User: The target is a Ref family recombination enhancement nuclease from Paraburkholderia.

Target sequence: MSKPMTAAEKRYVDSCVRAGCVLCRYLRLGETPCLWHHQRTGQGKMRAKHTHGCGLCDLHHQFSGVGVHDMGRPQFFELYGISEVGLINLTRREFAHLLPAGDRDPIELPDWIGDEDTLEAAS

Starting binder: MSRTIRVLYRLVREEPEMKRYPDQRPNLAYILLLELRDPEVRRLLRRGDEEGAFREVRRRAKPEMEEYVEAYDRANQ

A model of the two together, with the target as the first chain:
């Protein structure tokens, strides 16, 4: 289905997953076991790379009513104050030292979200 | 920072069940998040009444959080 990860991509993804759910950290809930969630938003505007993702626990992933797959994108942003892409960029900032060369730029936020609103909420 | 997140941060910091059950914080936060979606709470937040929203979420979530931790304690005897 998807192409294999390079060694650098795998190191990034594995390190992010070991750190736990990024949304739980953002919400100050502590370290929660997670799996890698691959970005679904804006695939036509962004490169489909293995590093375009973040660690999400089961509750924040799907089938809970409050996960990234359970809500429309504006509703998710309204609830959490951060978008899927915002979480991915937060992850990329936290683990920037592990991103492959040439893959360190932040992913562009959707037009309906202001950069400042998302990034300031995360800091 | 959004009003919703400010209220949630306060709830996570101050709720006794969150302190007593750190390994269950995601499940307890789920209960809080469901109440943060309640239309009455959303209306309070849209008006800027964060204190009212905090109290309403607390009031609505308290019996659910208590029941959750009681069941958790029974299961882990």
């Amino acid at each position: 289905m998807s192409k294999p990860m390079t060694a650098a991509e795998k190191r990034y993804v594995d390190s992010c997953v070991r750190a736990g759910c990024v949304l739980c950290r953002y919400l100050r809930l502590g370290e929660t076991p997670c799996l890698w969630h691959h970005q679904r938003t804006g695939q036509g505007k962004m490169r489909a790379k293995h590093t375009h993702g973040c660690g999400l626990c089961d509750l924040h992933h799907q089938f809970s009513g409050v996960g990234v797959h359970d809500m429309g994108r504006p509703q998710f942003f309204e609830l959490y104050g951060i978008s899927e892409v915002g979480l991915i960029n937060l992850t990329r900032r936290e683990f920037a030292h592990l991103l492959p060369a040439g893959d360190r730029d932040p992913i562009e936020l959707p037009d309906w979200i202001g950069d400042e609103d998302t990034l300031e909420a995360a800091s | 920072m959004s009003r919703t997140i400010r209220v949630l941060y306060r709830l996570v910091r101050e709720e006794p069940e969150m302190k007593r059950y750190p390994d269950q914080r995601p499940n307890l936060a789920y209960i809080l998040l469901l109440e943060l979606r309640d239309p009455e709470v959303r209306r309070l937040l849209r008006r800027g009444d964060e204190e009212g929203a905090f109290r309403e979420v607390r009031r609505r979530a308290k019996p659910e959080m208590e029941e959750y931790v009681e069941a958790y304690d029974r299961a882990n005897q």

Expert: Every structure and binding outcome discussed here is a computed prediction, not a measurement.

User: With the starting binder as the reference, the first design makes the edits I5->T and P26->N. I5 rests against target Y26 and Y80, and P26 against target C24 and T32. What is the consequence for binding?

Expert: Predicted binding is reduced. The binder cannot be placed reliably, so there are no new contacts to read. Both edits put polar groups where nonpolar side chains meet the target, which may weaken the packing, but either could be responsible.

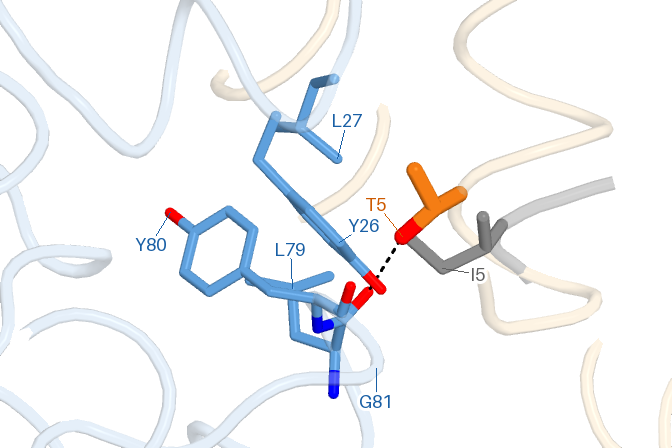
I5->T is shown with the old side chain in gray, the new one in orange, and target Y26, L27, L79 and Y80 in blue. The close-ups each come from a single predicted structure, whose polar contacts are dashed; some don't hold up in repeat predictions, and the text doesn't count them.

User: Binder Y30 lies against target L59, S64 and V66 and hydrogen-bonds to the S64 backbone. Is binding better after Y30->R, or not?

Expert: No, it is predicted to be worse, and no dependable pose emerges. In this particular sequence, arginine may not make up for the packing of the aromatic ring.

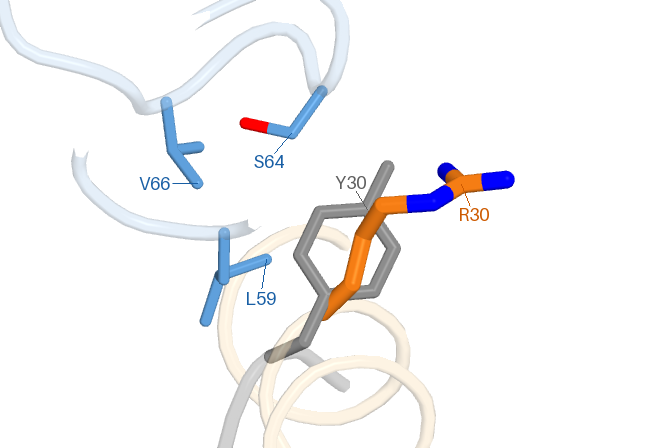
Y30->R is shown beside target L59, S64 and V66.

User: Binder S2 grazes target G81, while Y9 hydrogen-bonds to the backbone of target Y26 and leans on L27 and R28. Would S2->N with Y9->R make the binder better?

Expert: Probably not; predicted binding looks unchanged, so the reference stays. N2 finds no stable contact, and binder R42 gains a hydrogen bond to the backbone of target E78. R9 keeps the bond to target Y26 and the packing on R28, which may be enough despite the two arginines' like charges.

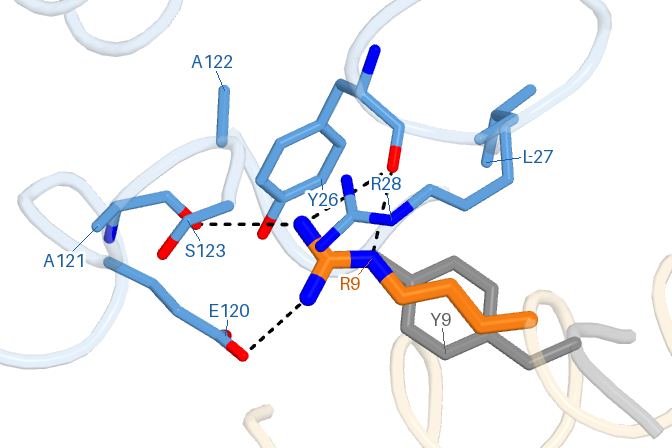
Y9->R is shown with target Y26, L27, R28 and E120 to S123.

User: The next design pairs Y9->R with N27->H. Y9 meets target Y26, L27 and R28, and binder N27 only brushes target L59. Would these edits compromise the hold?

Expert: Unlikely; the modelled hold stays about the same, and neither edit is kept. R9 again bonds to the backbone of target Y26 and sits against the like-charged R28, while H27 just skims target L59. Position 27 may be too peripheral to matter much.

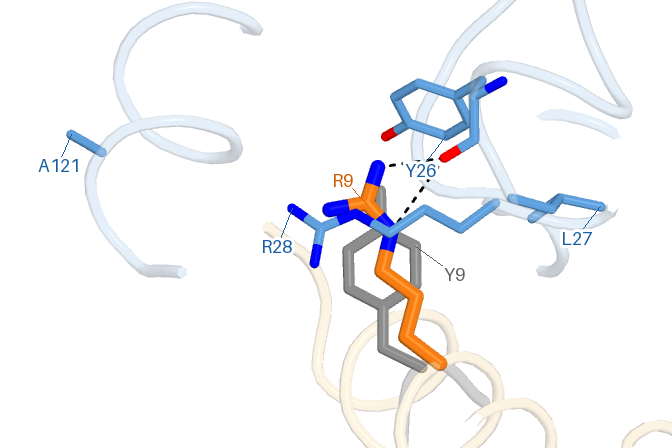
Y9->R is shown near target Y26, L27, R28 and A121.

User: Binder P26, in the third helix, sits against target C24 and T32. Does P26->L leave binding unchanged?

Expert: No, predicted binding goes down, and the binder's placement becomes uncertain. Leucine is nonpolar too, so this spot may depend on proline's compact shape or its restraint of the backbone.

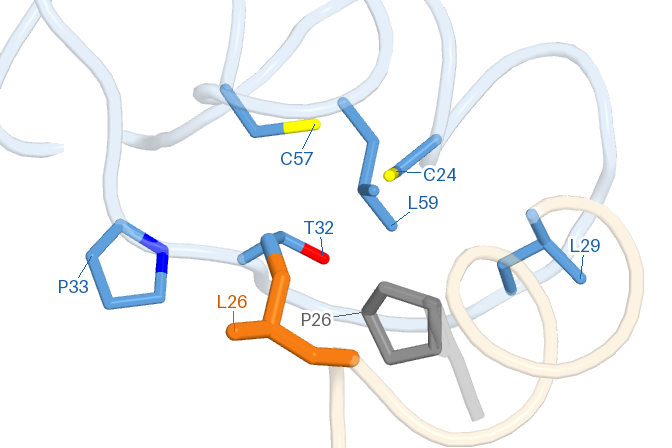
P26->L is shown among target C24, L29, T32 and L59.

User: T4, in the binder's first helix, touches target L79. If the T4->S design were built, would it beat the reference?

Expert: Most likely, yes: it is predicted to bind better and becomes the reference. S4 still touches target L79, and binder R37 gains contact with target M71. Dropping threonine's methyl group while keeping a hydroxyl may let the helices settle more comfortably.

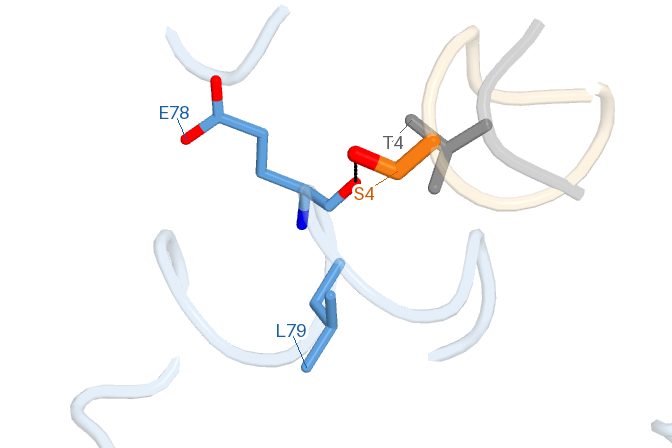
T4->S is shown next to target E78 and L79.

User: In this reference, binder S2 lightly brushes target E78 through G81, and R3 has no lasting contact. How do S2->N and R3->L together affect binding?

Expert: Predicted binding is enhanced, and both edits join the reference. N2 and binder R42 each gain a hydrogen bond to the backbone of target E78, while L3 has no steady partner. Asparagine's longer reach may help, but the credit cannot be divided between the edits.

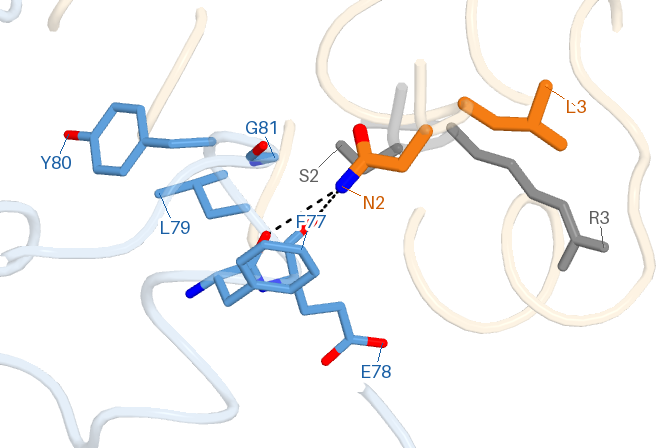
S2->N and R3->L are shown with target F77 through G81.

User: R42, in the binder's fourth helix, meets target E78 through packing, a salt bridge and a backbone hydrogen bond. Is binding better after R42->M?

Expert: Not better; it is predicted to be about the same, and R42 stays. M42 lies against target E78 and L79, while binder R37 loses its contact with L79. Either the salt bridge adds little, or methionine's packing may offset its loss.

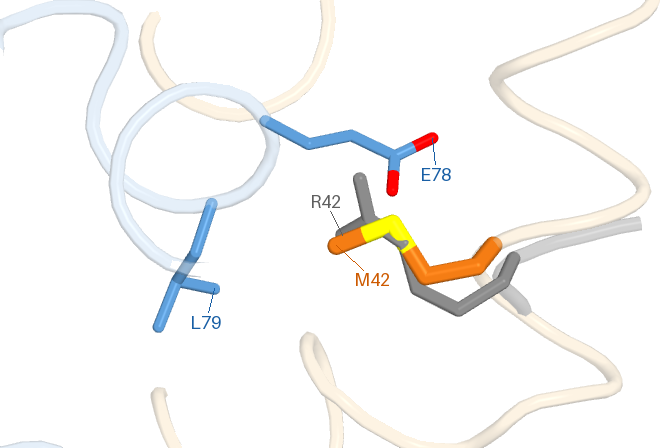
R42->M is shown beside target E78 and L79.

User: A29, in the binder's third helix, rests on target L29. Would A29->S improve the binder?

Expert: Probably not; it looks far worse in the prediction, with no reliable pose. Serine adds only a hydroxyl, but pressing that group against a leucine probably strips it of water without offering a hydrogen bond in return.

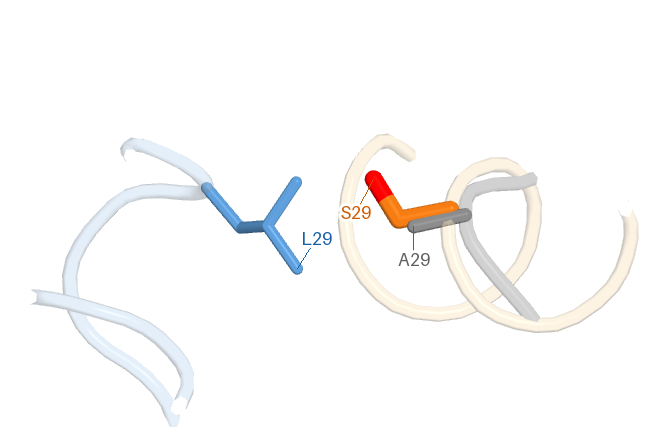
A29->S is laid onto the earlier design's pose beside target L29.

User: On the same helix, L33 contacts target V66, L79 and Y80, and L36 contacts target L79. Would L33->S with L36->V compromise the hold?

Expert: Yes, the predicted hold is far weaker, and the binder has no clear placement. Shortening both leucines and making one polar probably leaves this hydrophobic patch poorly covered, though each edit's share is unknown.

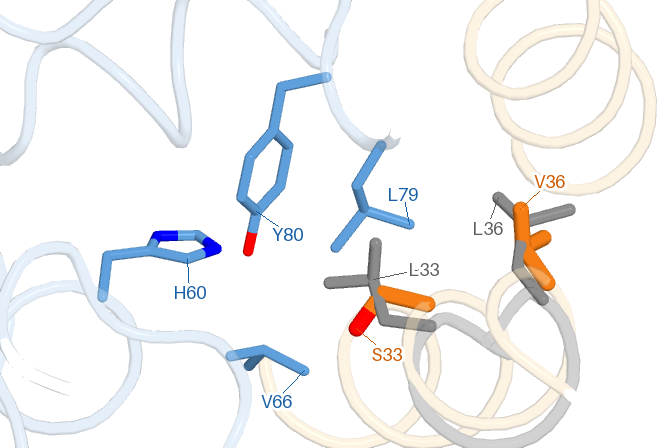
L33->S and L36->V are laid onto the earlier design's pose with target H60, V66, L79 and Y80.

User: Binder R37 hydrogen-bonds to the backbone of target G65 and lies along L79. Does R37->I leave binding as it is?

Expert: No, computed binding drops sharply, leaving no trustworthy pose. Isoleucine's short, branched side chain cannot donate a hydrogen bond, so arginine's reach and polar tip are probably what is missed.

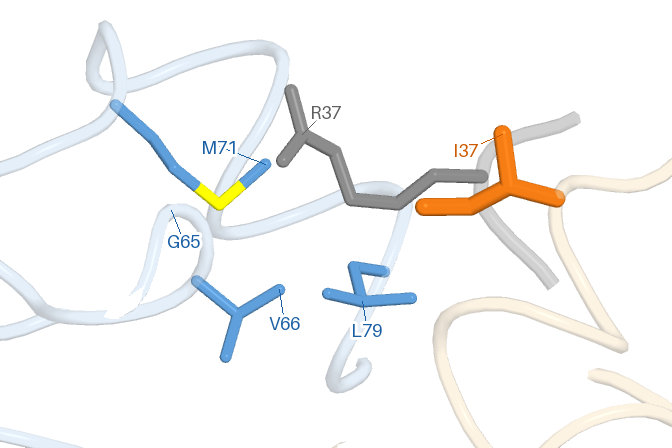
R37->I is shown with target G65, V66, M71 and L79.

User: Y30->R comes up again, now on the reference carrying N2, L3 and S4. Y30 still touches target L59, S64 and V66 and bonds to the S64 backbone. If built, would this design beat the reference?

Expert: Most likely, yes, and by a large predicted margin, so it becomes the reference. R30 keeps the backbone bond and the contacts with target L59 and S64. It gives up target V66, while binder L34 now settles onto target G65 and V66, perhaps using room the ring leaves. The same edit fares worse in the starting binder, so its value seems to depend on the edits near the N-terminus, in a way the contacts don't explain.

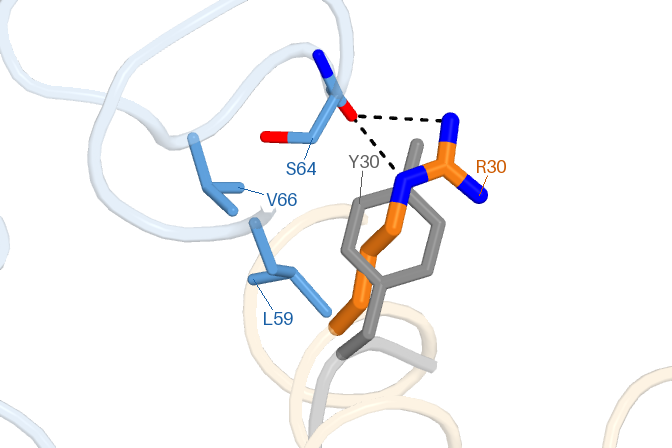
Y30->R is shown against target L59, S64 and V66.

User: Binder P26 still sits against target C24 and T32. Sum up what P26->D does to binding.

Expert: Predicted binding is greatly reduced. The pose shifts, and D26 only grazes target T32 and L59. A carboxylate is costly to remove from water and probably cannot reproduce proline's close fit.

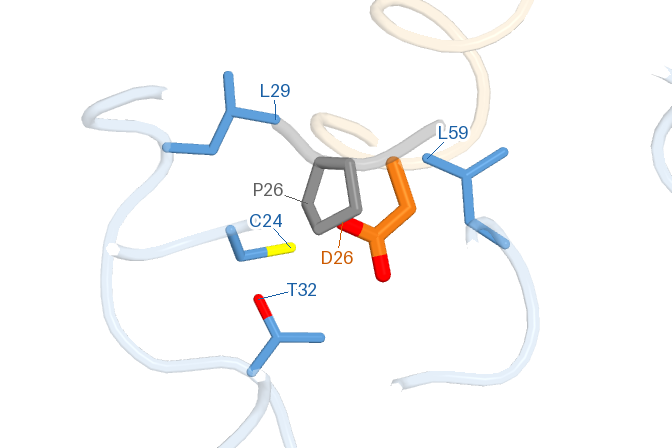
P26->D is shown with target C24, L29, T32 and L59.

User: V12, in the binder's first helix, touches target L29. Is binding better after V12->K, or not?

Expert: No, it is predicted to be far worse, with no settled pose. A long, charged lysine is probably a poor substitute for a compact nonpolar group against that leucine.

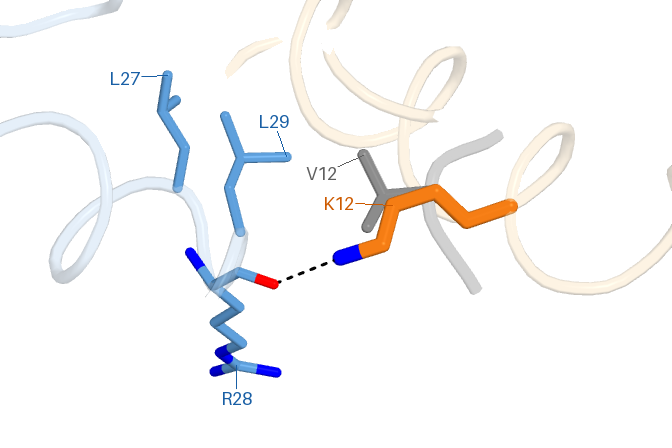
V12->K is shown near target L27, R28 and L29.

User: Would P26->G, which removes the ring touching target C24 and T32, make the binder better?

Expert: Probably not; modelled binding looks far worse, and the placement is unreliable. Glycine offers neither side-chain packing nor rigidity. Together with the other replacements here, this suggests that proline's particular shape matters.

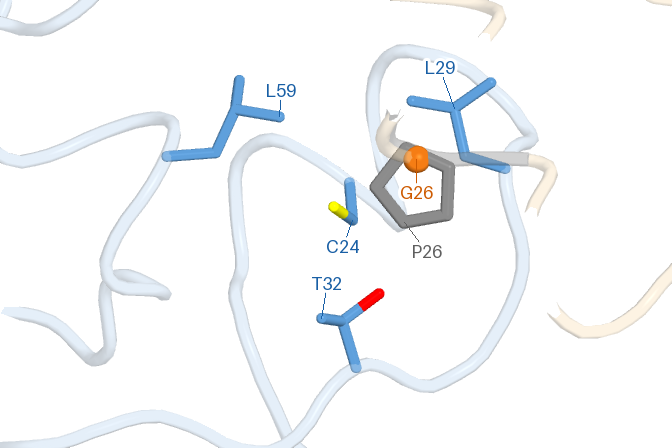
P26->G is laid onto the earlier design's pose with target C24, L29, T32 and L59.

User: Binder L34 covers target G65 and V66. Is L34->M likely to loosen the hold?

Expert: Unlikely; the predicted hold is about the same, and L34 stays. M34 covers the same residues, probably because methionine is similarly sized and also nonpolar.

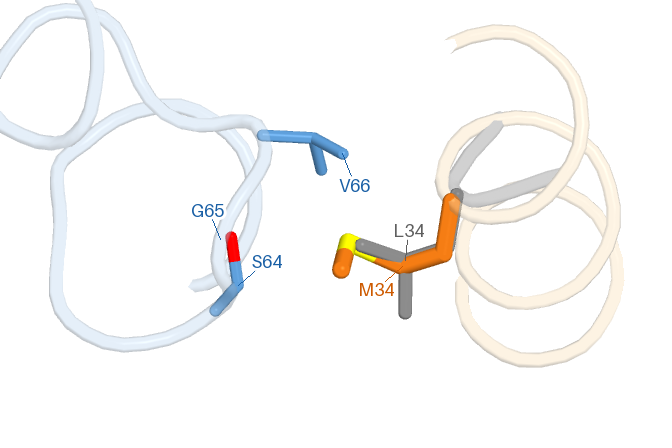
L34->M is shown beside target S64, G65 and V66.

User: Binder I5 rests on target Y26 and Y80, while R25 bonds to the backbone of target R28 and touches L29. Do I5->E and R25->Q leave binding unchanged?

Expert: No, predicted binding falls steeply, and no pose can be trusted. Glutamate brings a charge up to two aromatic rings, and glutamine may be too short to keep arginine's contacts. Either or both could cause the loss.

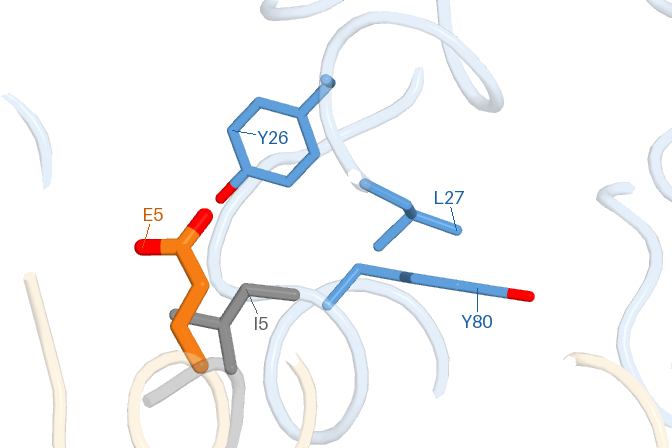
I5->E is laid onto the earlier design's pose with target Y26, L27 and Y80.

User: Back at binder L34, which lies over target G65 and V66, would an L34->Q design outdo the reference?

Expert: Probably not; it is predicted to fall far short. The binder takes a different pose, in which Q34 has no consistent target contact. Glutamine is close to methionine in size, so its polarity is the likely problem.

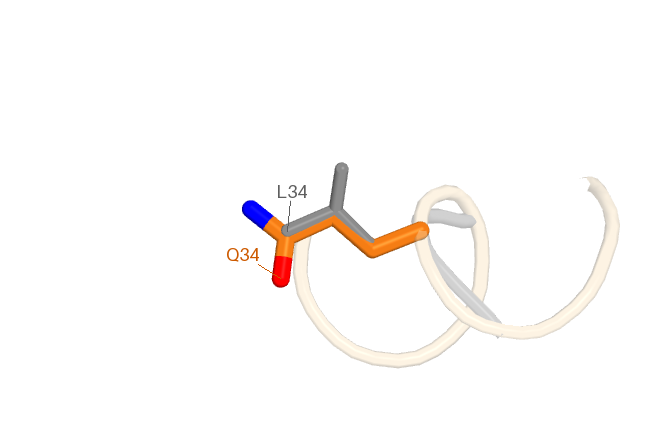
L34->Q is shown with the old binder laid onto the new pose and no target residue close enough to draw.

User: L8, in the binder's first helix, sits against target L27. What does L8->M mean for binding?

Expert: Predicted binding is enhanced, and this design becomes the reference. M8 only brushes target L27, so the contacts don't explain the gain.

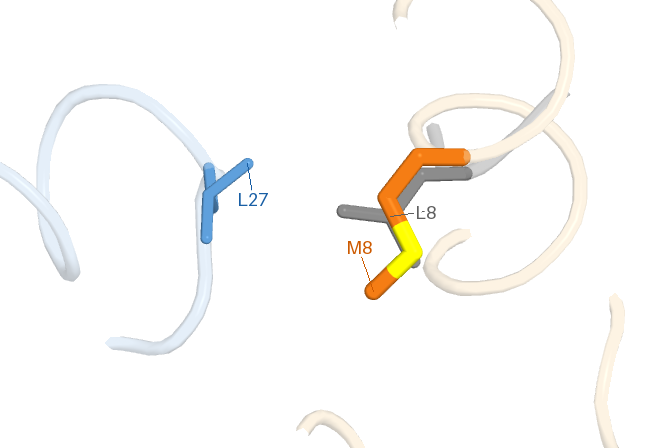
L8->M is shown next to target L27.

User: Which design is best overall?

Expert: The one carrying S2->N, R3->L, T4->S, L8->M and Y30->R. It is predicted to bind far better than the starting binder, and its interface is modelled with confidence.

Final binder: MNLSIRVMYRLVREEPEMKRYPDQRPNLARILLLELRDPEVRRLLRRGDEEGAFREVRRRAKPEMEEYVEAYDRANQ

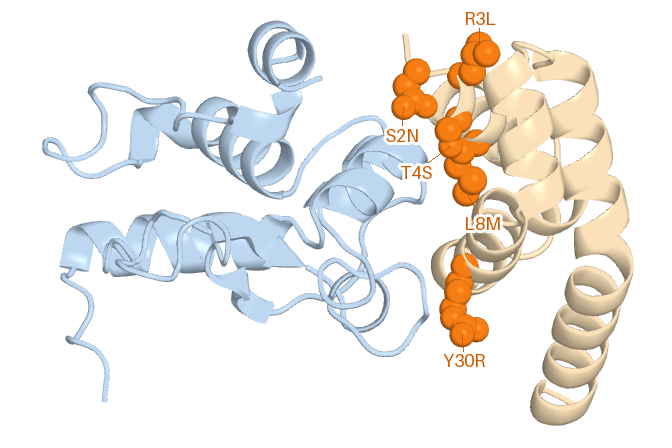
The whole final complex is shown with the target in pale blue, the binder in pale orange, and side chains that differ from the start as orange spheres.

User: What does this target want from a binder?

Expert: The predictions favor close nonpolar packing from the binder's first and third helices. Binder V12 and A29 supply small nonpolar groups against target L29, and proline at binder position 26 suits target C24 and T32 better than any replacement tried. Binder position 34 wants leucine or methionine over target G65 and V66. Binder I5, L33 and L36 cover the patch around target Y26, L79 and Y80 and appear to need hydrophobic bulk, though that evidence comes from paired edits.

They also favor side chains that hydrogen-bond to the target's backbone. Binder R37 reaches target G65 and looks hard to replace, while R30 reaches target S64, and Y9 and R25 reach target Y26 and R28. Small polar residues at binder positions 2 and 4 bond around target E78 and L79. Arginine at binder position 30 is favored only with N2, L3 and S4 already present, and methionine is preferred at position 8 for no evident reason. Binder positions 9, 27 and 42 tolerate the changes tried, so the salt bridge to target E78 looks optional.

The predictions argue against putting polar or charged groups on the nonpolar contacts, replacing the binder's P26, or trading its R37 for a short hydrophobic side chain.